# Nanobody mutations against a durum wheat Dicer-fold protein

The target is a Dicer dsRNA-binding fold domain-containing protein from durum wheat (Triticum turgidum subsp. durum), possibly represented here by a single domain.

Target sequence: MTEVTNSSCFGDGDQSITNRKKLREALLRQCKELDLICHGAHWILPRYTVLPSVSDGMYHASVRLRCLDFDMSLTGGLRPTPYEAKCSAAANMILELHKKAEEQEE

Starting nanobody: QVQLQESGGGLVQPGGSLRLSCAASGSSVSRNTMGWYRQAPGKQRELVAAISRRGNTEYADSVKGRFTISRDNAKNTVYLQMNSLKPEDTAVYYCTARSLSRFAMYWGQGTQVTVSS

Folding the sequences together gives this model.
Amino acid sequence: MTEVTNSSCFGDGDQSITNRKKLREALLRQCKELDLICHGAHWILPRYTVLPSVSDGMYHASVRLRCLDFDMSLTGGLRPTPYEAKCSAAANMILELHKKAEEQEE
Amino acid sequence: QVQLQESGGGLVQPGGSLRLSCAASGSSVSRNTMGWYRQAPGKQRELVAAISRRGNTEYADSVKGRFTISRDNAKNTVYLQMNSLKPEDTAVYYCTARSLSRFAMYWGQGTQVTVSS
Repeated sequence: MTEVTNSSCFGDGDQSITNRKKLREALLRQCKELDLICHGAHWILPRYTVLPSVSDGMYHASVRLRCLDFDMSLTGGLRPTPYEAKCSAAANMILELHKKAEEQEE
Repeated sequence: QVQLQESGGGLVQPGGSLRLSCAASGSSVSRNTMGWYRQAPGKQRELVAAISRRGNTEYADSVKGRFTISRDNAKNTVYLQMNSLKPEDTAVYYCTARSLSRFAMYWGQGTQVTVSS
């Protein structure tokens, strides 16, 4: 063996790529999760706006959720694609919805 | 688990009035956004009226000024007062409860309202 386990086969590159893929897949599920929340609550589906990039090749998005109880707009983080930017905004909206749900349980 | 039971539907002549009631159990009406939807034959279900937890109301344009949603927290009941009824108001009316904490909407079985000469 060239000891490739630490640099080629099992090195930081391989683990880093796998971690980035897992994180990206988790992020992409957030768009679907927000849609499921809206369908379950019978809300109008979220409305997204892709915002101008502050840096070349990057995107961020805003998501708006409007119902009788609230009207919220939140912006996600910078992401390399418009869809990932939408899902970053969705993730932030999901967190805010859980926060509002906890406040109203009191 | 929220359970909703509608009552008060029936046959009424144009220009008449009807009051629908929705008794809730399994959750307080004060903790949910409560509403009424209707579905006419061959049409999609549509929002008629809603009342938020804080008491803010919303109405479909077609019923504004004629219908009033209200609730009685002590009786755990929501009402829809329907005045100046028109044949186009003929539909099955469903009571709804929207739970923020469960991200879900609960539906009653519906009550028929028929406006006809």

The target site comprises helical residues (Ile37, Gly40, Ala41, Leu97, His98, Lys100, Ala101, Gln104, Glu105), loop residues (His42, Trp43, Leu68, Asp69, Glu106) and the strand residue Phe70. All structures and changes in binding are computed, not measured.

Numbering is sequential along each chain, without an antibody scheme. Mutations are always in the nanobody, and each mutant is compared with the working design, the best so far. The starting nanobody has no reliable pose.

## L100I and F103P

Mutating CDR3 with L100I and F103P gives a predicted loss. Neither parent nor mutant docks convincingly, so contacts offer no explanation.

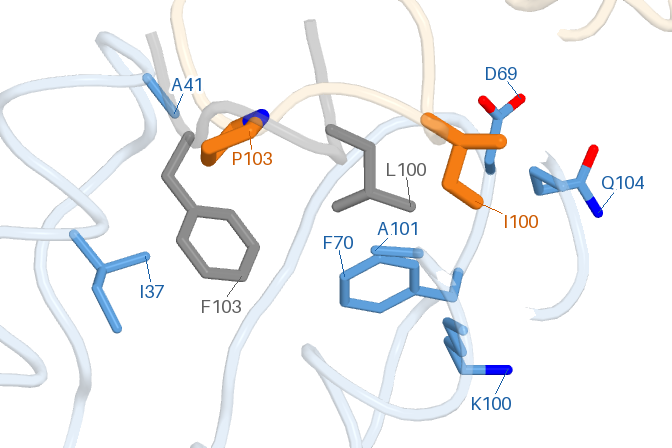
L100I and F103P with target residues including Ile37, Phe70 and Ala101, showing old side chains in gray, new ones in orange and the target in blue. Throughout, dashed lines are the polar contacts of just the one model drawn; the discussion ignores those that don't recur across predictions.

## S28I and I51V

S28I in CDR1 with I51V in CDR2 outperforms the start in silico and becomes the working design. A credible pose emerges, although Ile28 makes no persistent contact and Val51 only grazes target Leu68. These contacts do not account for the gain.

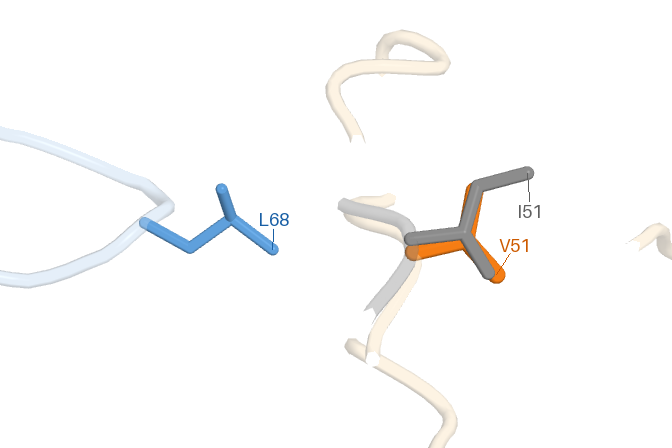
I51V with target Leu68.

## S99R

With S99R in CDR3, predicted affinity falls. Ser99 has no lasting contact to lose, yet the pose becomes uncertain, suggesting that this version of the loop accommodates a long, charged side chain poorly.

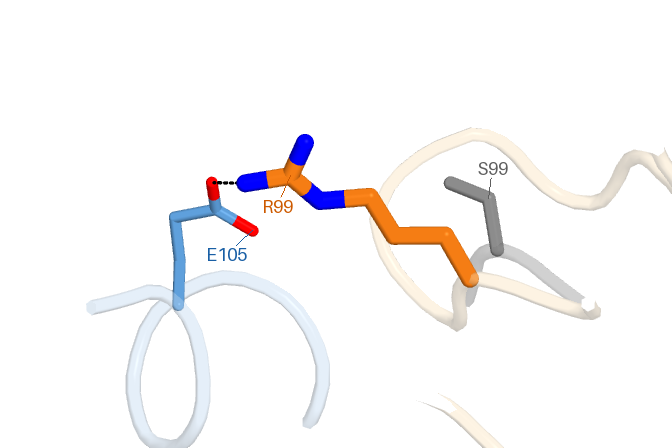
S99R with target Glu105.

## N32L, R98N and M105L

Combining N32L in CDR1 with R98N and M105L in CDR3 is expected to hurt. In the working design, Asn32 makes no regular contact, but Arg98 hydrogen-bonds to the backbone of target Ala41 and His42 and rests against Ala41 and Trp43. Met105 pairs backbones with target Gly40 and lies against His42. The mutant has no dependable pose, perhaps because Arg98's anchoring goes unreplaced.

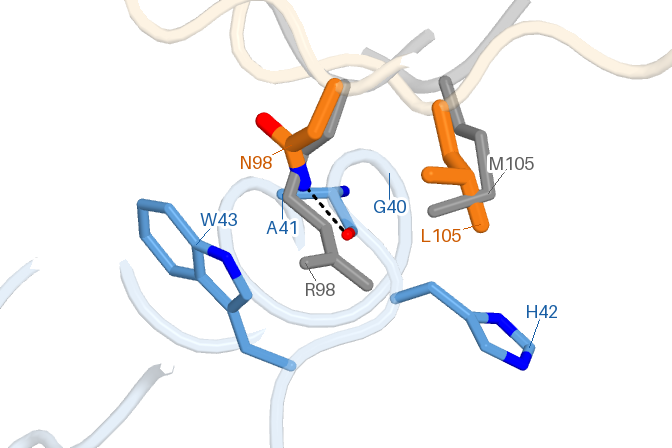
R98N and M105L with target Gly40, Ala41, His42 and Trp43.

## R53K and S99R

R53K in CDR2, paired with S99R, underperforms in silico. Arg53 lies against target Gln104 in the working design, whereas the mutant cannot be placed reliably. Since S99R alone has that effect, lysine's contribution is unclear.

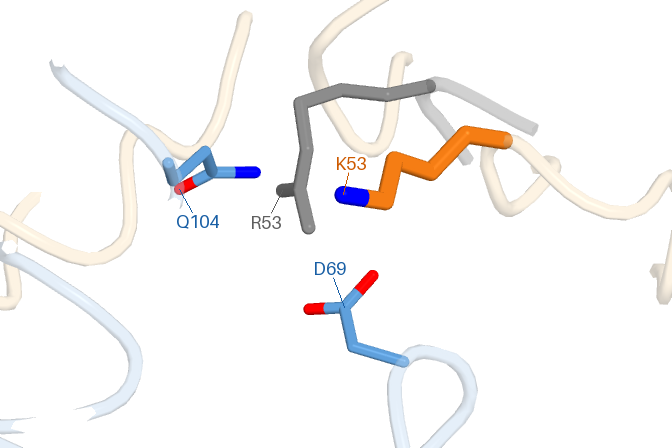
R53K with target Asp69 and Gln104.

## N56S and F103W

N56S in CDR2 and F103W in CDR3 bring a predicted gain, and both are retained. Ser56 contacts target Leu68 as asparagine does. Trp103 keeps phenylalanine's contacts with target Ile37, Leu97 and His98 and adds a backbone hydrogen bond with Ala41. The larger ring plausibly covers this mostly nonpolar patch better. Nanobody Leu100 also trades target Lys100 and Ala101 for Phe70.

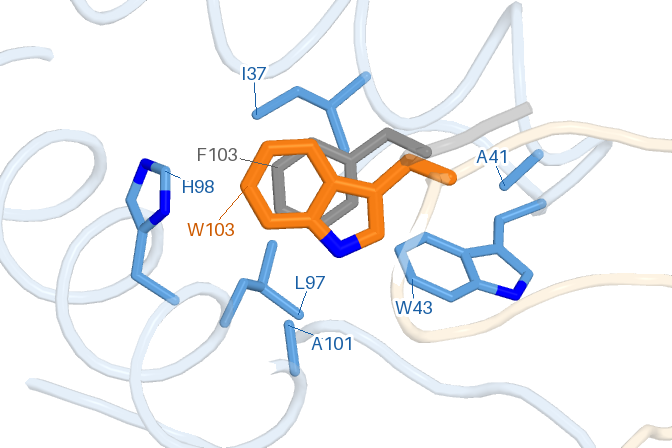
F103W with target Ile37, Ala41, Leu97 and His98.

## V51I and W103F

Reverting through V51I and W103F lowers predicted affinity. Position 51 skims target Leu68 either way. Phe103 retains the packing but lacks the backbone bond to target Ala41, and nanobody Leu100 returns from Phe70 to Ala101. These shifts point toward tryptophan as the useful residue, without isolating it.

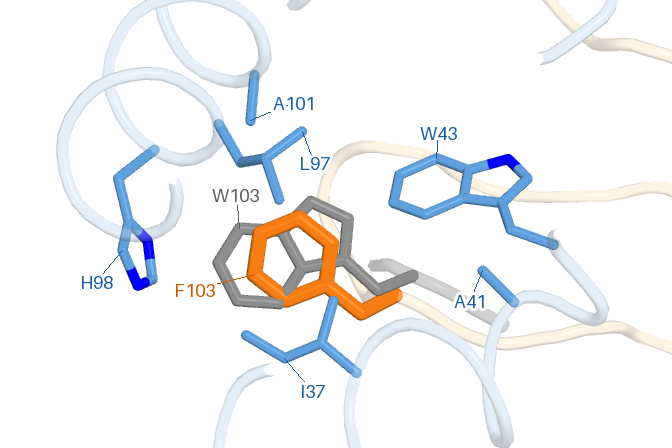
W103F with target Ile37, Ala41, Leu97 and His98.

## S56N and S99R

S56N together with S99R produces a large predicted loss. Ser56 sits against target Leu68 beforehand, and no clear pose survives. Arg99 is the likelier cause, because Asn56 is compatible with an earlier docked design.

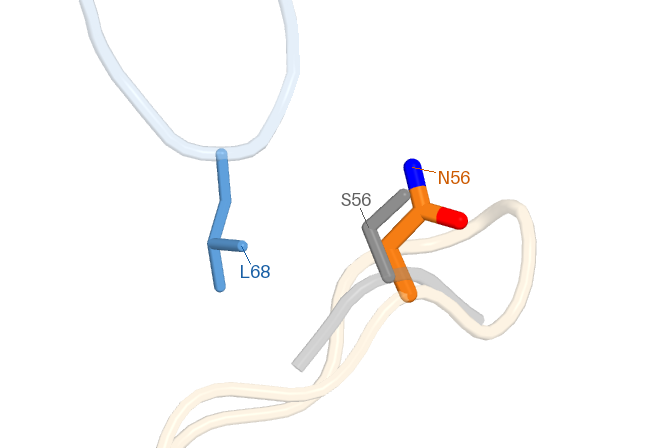
S56N with target Leu68.

## V51I, S99R and W103F

The combination of V51I, S99R and W103F underperforms badly in silico. The two reversions alone preserve a pose, with Phe103 on the target's Ile37 patch. Adding Arg99 removes that confidence and deepens the predicted loss.

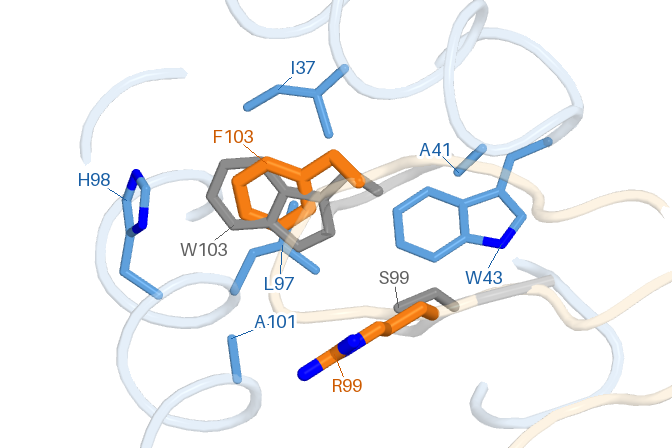
W103F and S99R with target Ile37, Ala41, Trp43, Leu97 and His98.

## R98N and S99R

R98N with S99R is expected to hurt severely. The pair moves the arginine one step along CDR3, giving up the residue that holds target Ala41, His42 and Trp43. Without a trustworthy pose, no compensating contact can be identified.

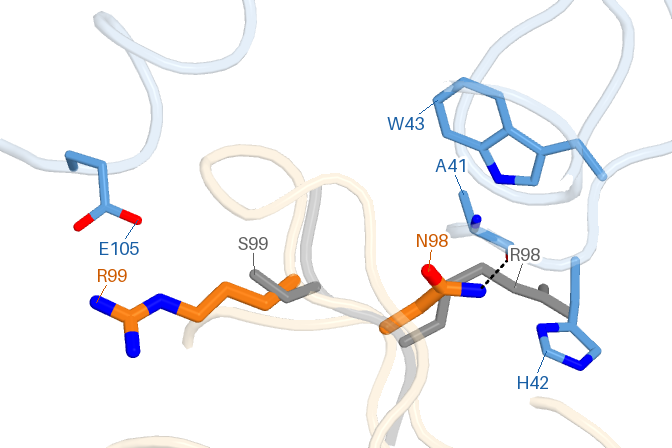
R98N and S99R with target Ala41, His42, Trp43 and Glu105.

## N32L, R98N and S99R

When N32L joins R98N and S99R, predicted affinity rises, and all three enter the working design. Leu32 packs against target Gln104, which asparagine only brushes. Asn98 retains just the hydrogen bond to target Ala41, while Arg99 forms a salt bridge with Glu105.

Nanobody Ile28, Arg31 and framework Tyr37 gain packing on target Glu105, Gln104 and His42, respectively. Nanobody Leu100 leaves target Phe70, and Trp103 loses its backbone bond to Ala41.

Only N32L separates this mutant from the previous one, so leucine is decisive in this background. It may seat CDR1 against the helix end, allowing Arg99 to pair its charge. Its earlier appearance without Arg99 suggests that it needs suitable partners.

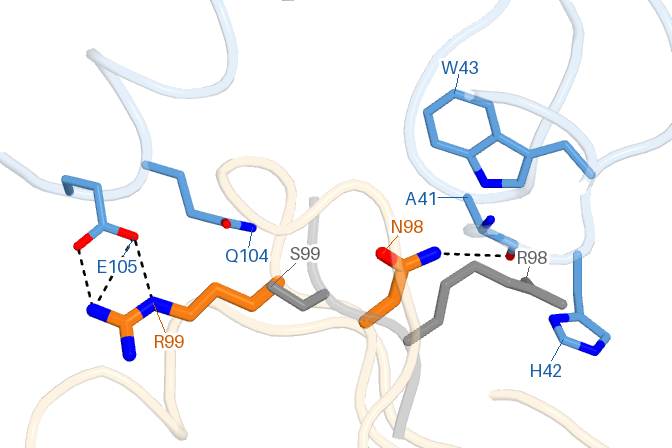
R98N and S99R with target Ala41, His42, Trp43, Gln104 and Glu105.

## M105L

M105L alone is expected to help and is carried forward. Like methionine, leucine bonds backbone to backbone with target Gly40 and packs against Ala41 and His42, while nanobody Asn98 loses its bond to Ala41. The contacts leave the gain unexplained, although leucine's lower flexibility may contribute.

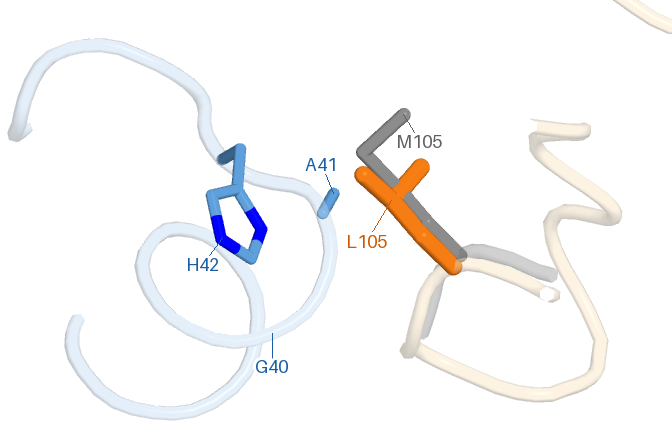
M105L with target Gly40, Ala41 and His42.

## R31K

R31K in CDR1 leaves predicted affinity essentially unchanged, so arginine stays. Arg31 packs on target Gln104, bonds to it through its own backbone, and donates hydrogen bonds to the backbone of Gln104, Glu105 and Glu106. Lysine keeps the first two interactions and the bond to Glu106. Either long, positive side chain appears to suit this acidic chain end.

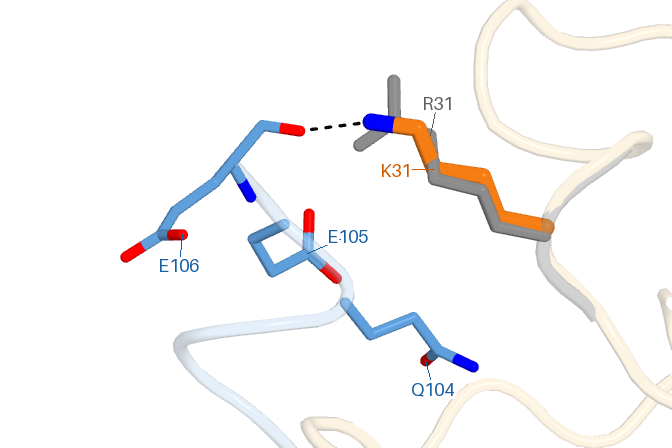
R31K with target Gln104, Glu105 and Glu106.

## R31N and W103Y

R31N with W103Y yields a predicted loss. The shorter, neutral Asn31 still hydrogen-bonds to target Gln104 but no longer packs there or reaches Glu105 and Glu106. Tyr103 keeps target Ile37 and His98 and gains a hydrogen bond to the latter, but gives up tryptophan's contacts with Leu97 and Ala101. Either reduction in coverage could be responsible.

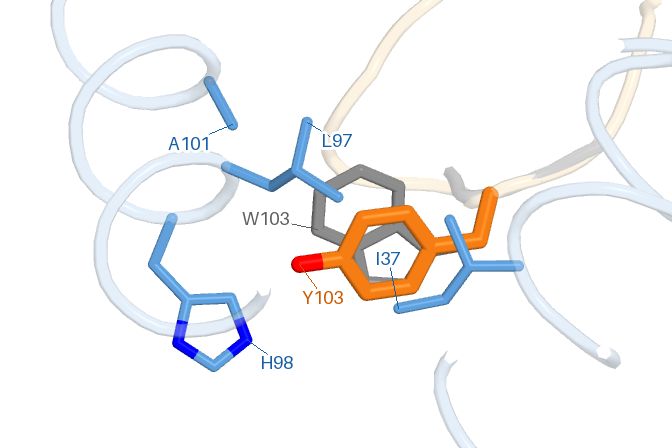
W103Y with target Ile37, Leu97, His98 and Ala101.

## A50G, E58P and L100F

With A50G and E58P in CDR2 and L100F in CDR3, predicted affinity falls sharply. Ala50 and Glu58 are marginal neighbors of target Leu68, whereas Leu100 nestles among Trp43, Lys100, Ala101 and Gln104 and bonds to Gln104 through its backbone. The mutant's pose is unresolved. Glycine and proline may disturb the backbone, or phenylalanine may be too bulky.

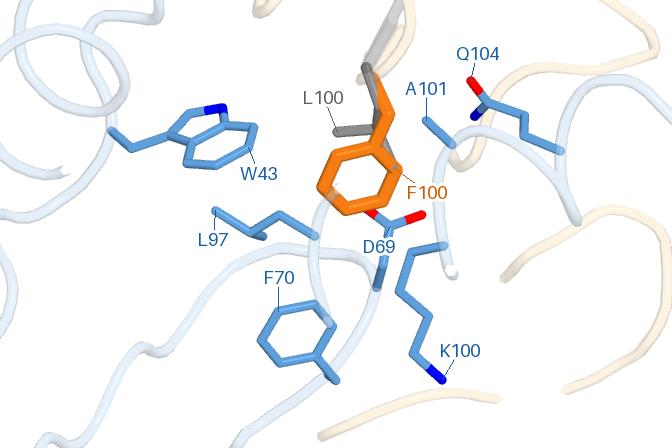
L100F with target Trp43, Phe70, Lys100, Ala101 and Gln104.

## R99P and L100F

R99P and L100F together incur a large predicted loss, again without a convincing pose. Proline cannot replace arginine's salt bridge to target Glu105, and it constrains the loop just where leucine gives way to a larger ring.

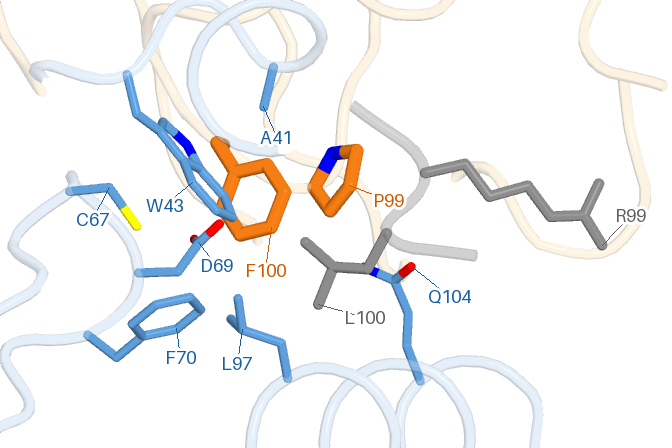
R99P and L100F laid onto the earlier design's pose, with target residues including Trp43, Phe70 and Gln104.

## S56D, R99Y and L100F

The S56D, R99Y and L100F mutant underperforms by a wide margin in silico. Asp56, like serine, hardly meets target Leu68. Tyr99 replaces the Glu105 salt bridge with a hydrogen bond. Phe100 extends leucine's packing to target Phe70 and Leu97 but loses the backbone bond to Gln104.

Nanobody Asn98 gains a bond to target Ala41, and Ser101 gains contacts with Ala101 and Gln104. However, CDR1 loses Ile28's packing on Glu105, Leu32's on Gln104 and Arg31's backbone bond to Gln104. The ring may wedge CDR1 away, although L100F is never tested alone.

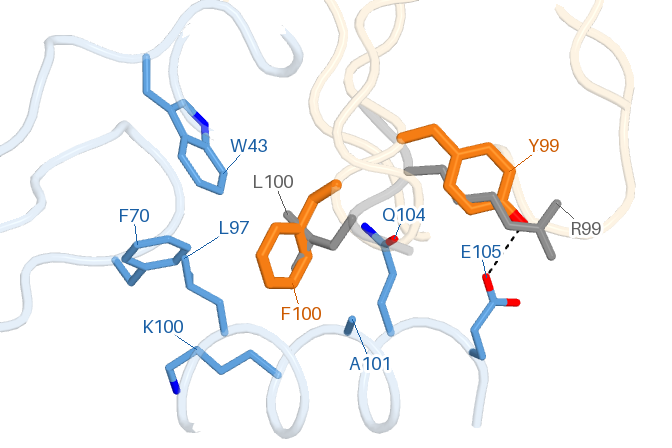
R99Y and L100F with target Trp43, Phe70, Leu97, Gln104 and Glu105.

## The final design

The best design carries S28I, N32L, I51V, N56S, R98N, S99R, F103W and M105L. It far outperforms the start in silico, with moderate confidence in its interface.

Final sequence: QVQLQESGGGLVQPGGSLRLSCAASGSIVSRLTMGWYRQAPGKQRELVAAVSRRGSTEYADSVKGRFTISRDNAKNTVYLQMNSLKPEDTAVYYCTANRLSRWALYWGQGTQVTVSS

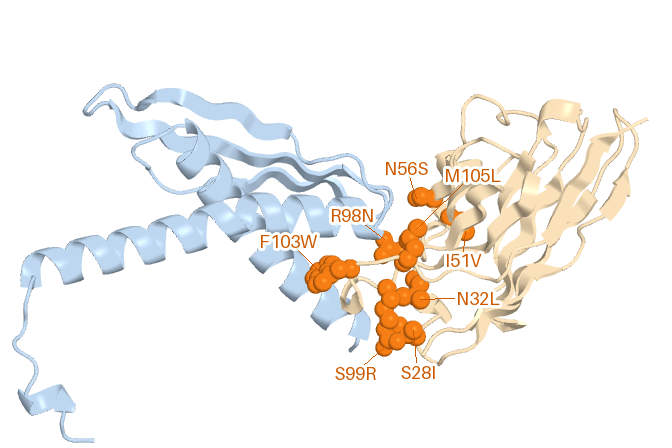
The final complex, with the target pale blue, the nanobody pale orange and side chains that differ from the start as orange spheres.

## What the target wants

At target Gln104 to Glu106, the predictions favor nonpolar packing supported by positive charge: Ile28, Leu32, arginine or lysine at nanobody position 31, and Arg99. Arg99 is favored only in combination with Leu32 and Asn98, a background in which it pairs with Glu105. Nanobody Ser101 also hydrogen-bonds to that glutamate.

On the neighboring surface, they favor leucine at position 100 against target Trp43 and Ala101, and tryptophan at 103 across Ile37, Leu97, His98 and Ala101. Leucine is preferred at 105, beside target Gly40 to His42, with framework Tyr37 alongside. Nanobody Thr33 and Ser52 complete the interface at target Asp69 and Leu68.

The predictions disfavor Arg99 without its partners. They also disfavor, though only in combined mutants, asparagine at 31, smaller rings at 103, phenylalanine at 100 and prolines in the binding loops. Extra packing from one residue appears a poor trade when it costs CDR1 its hold on the helix end.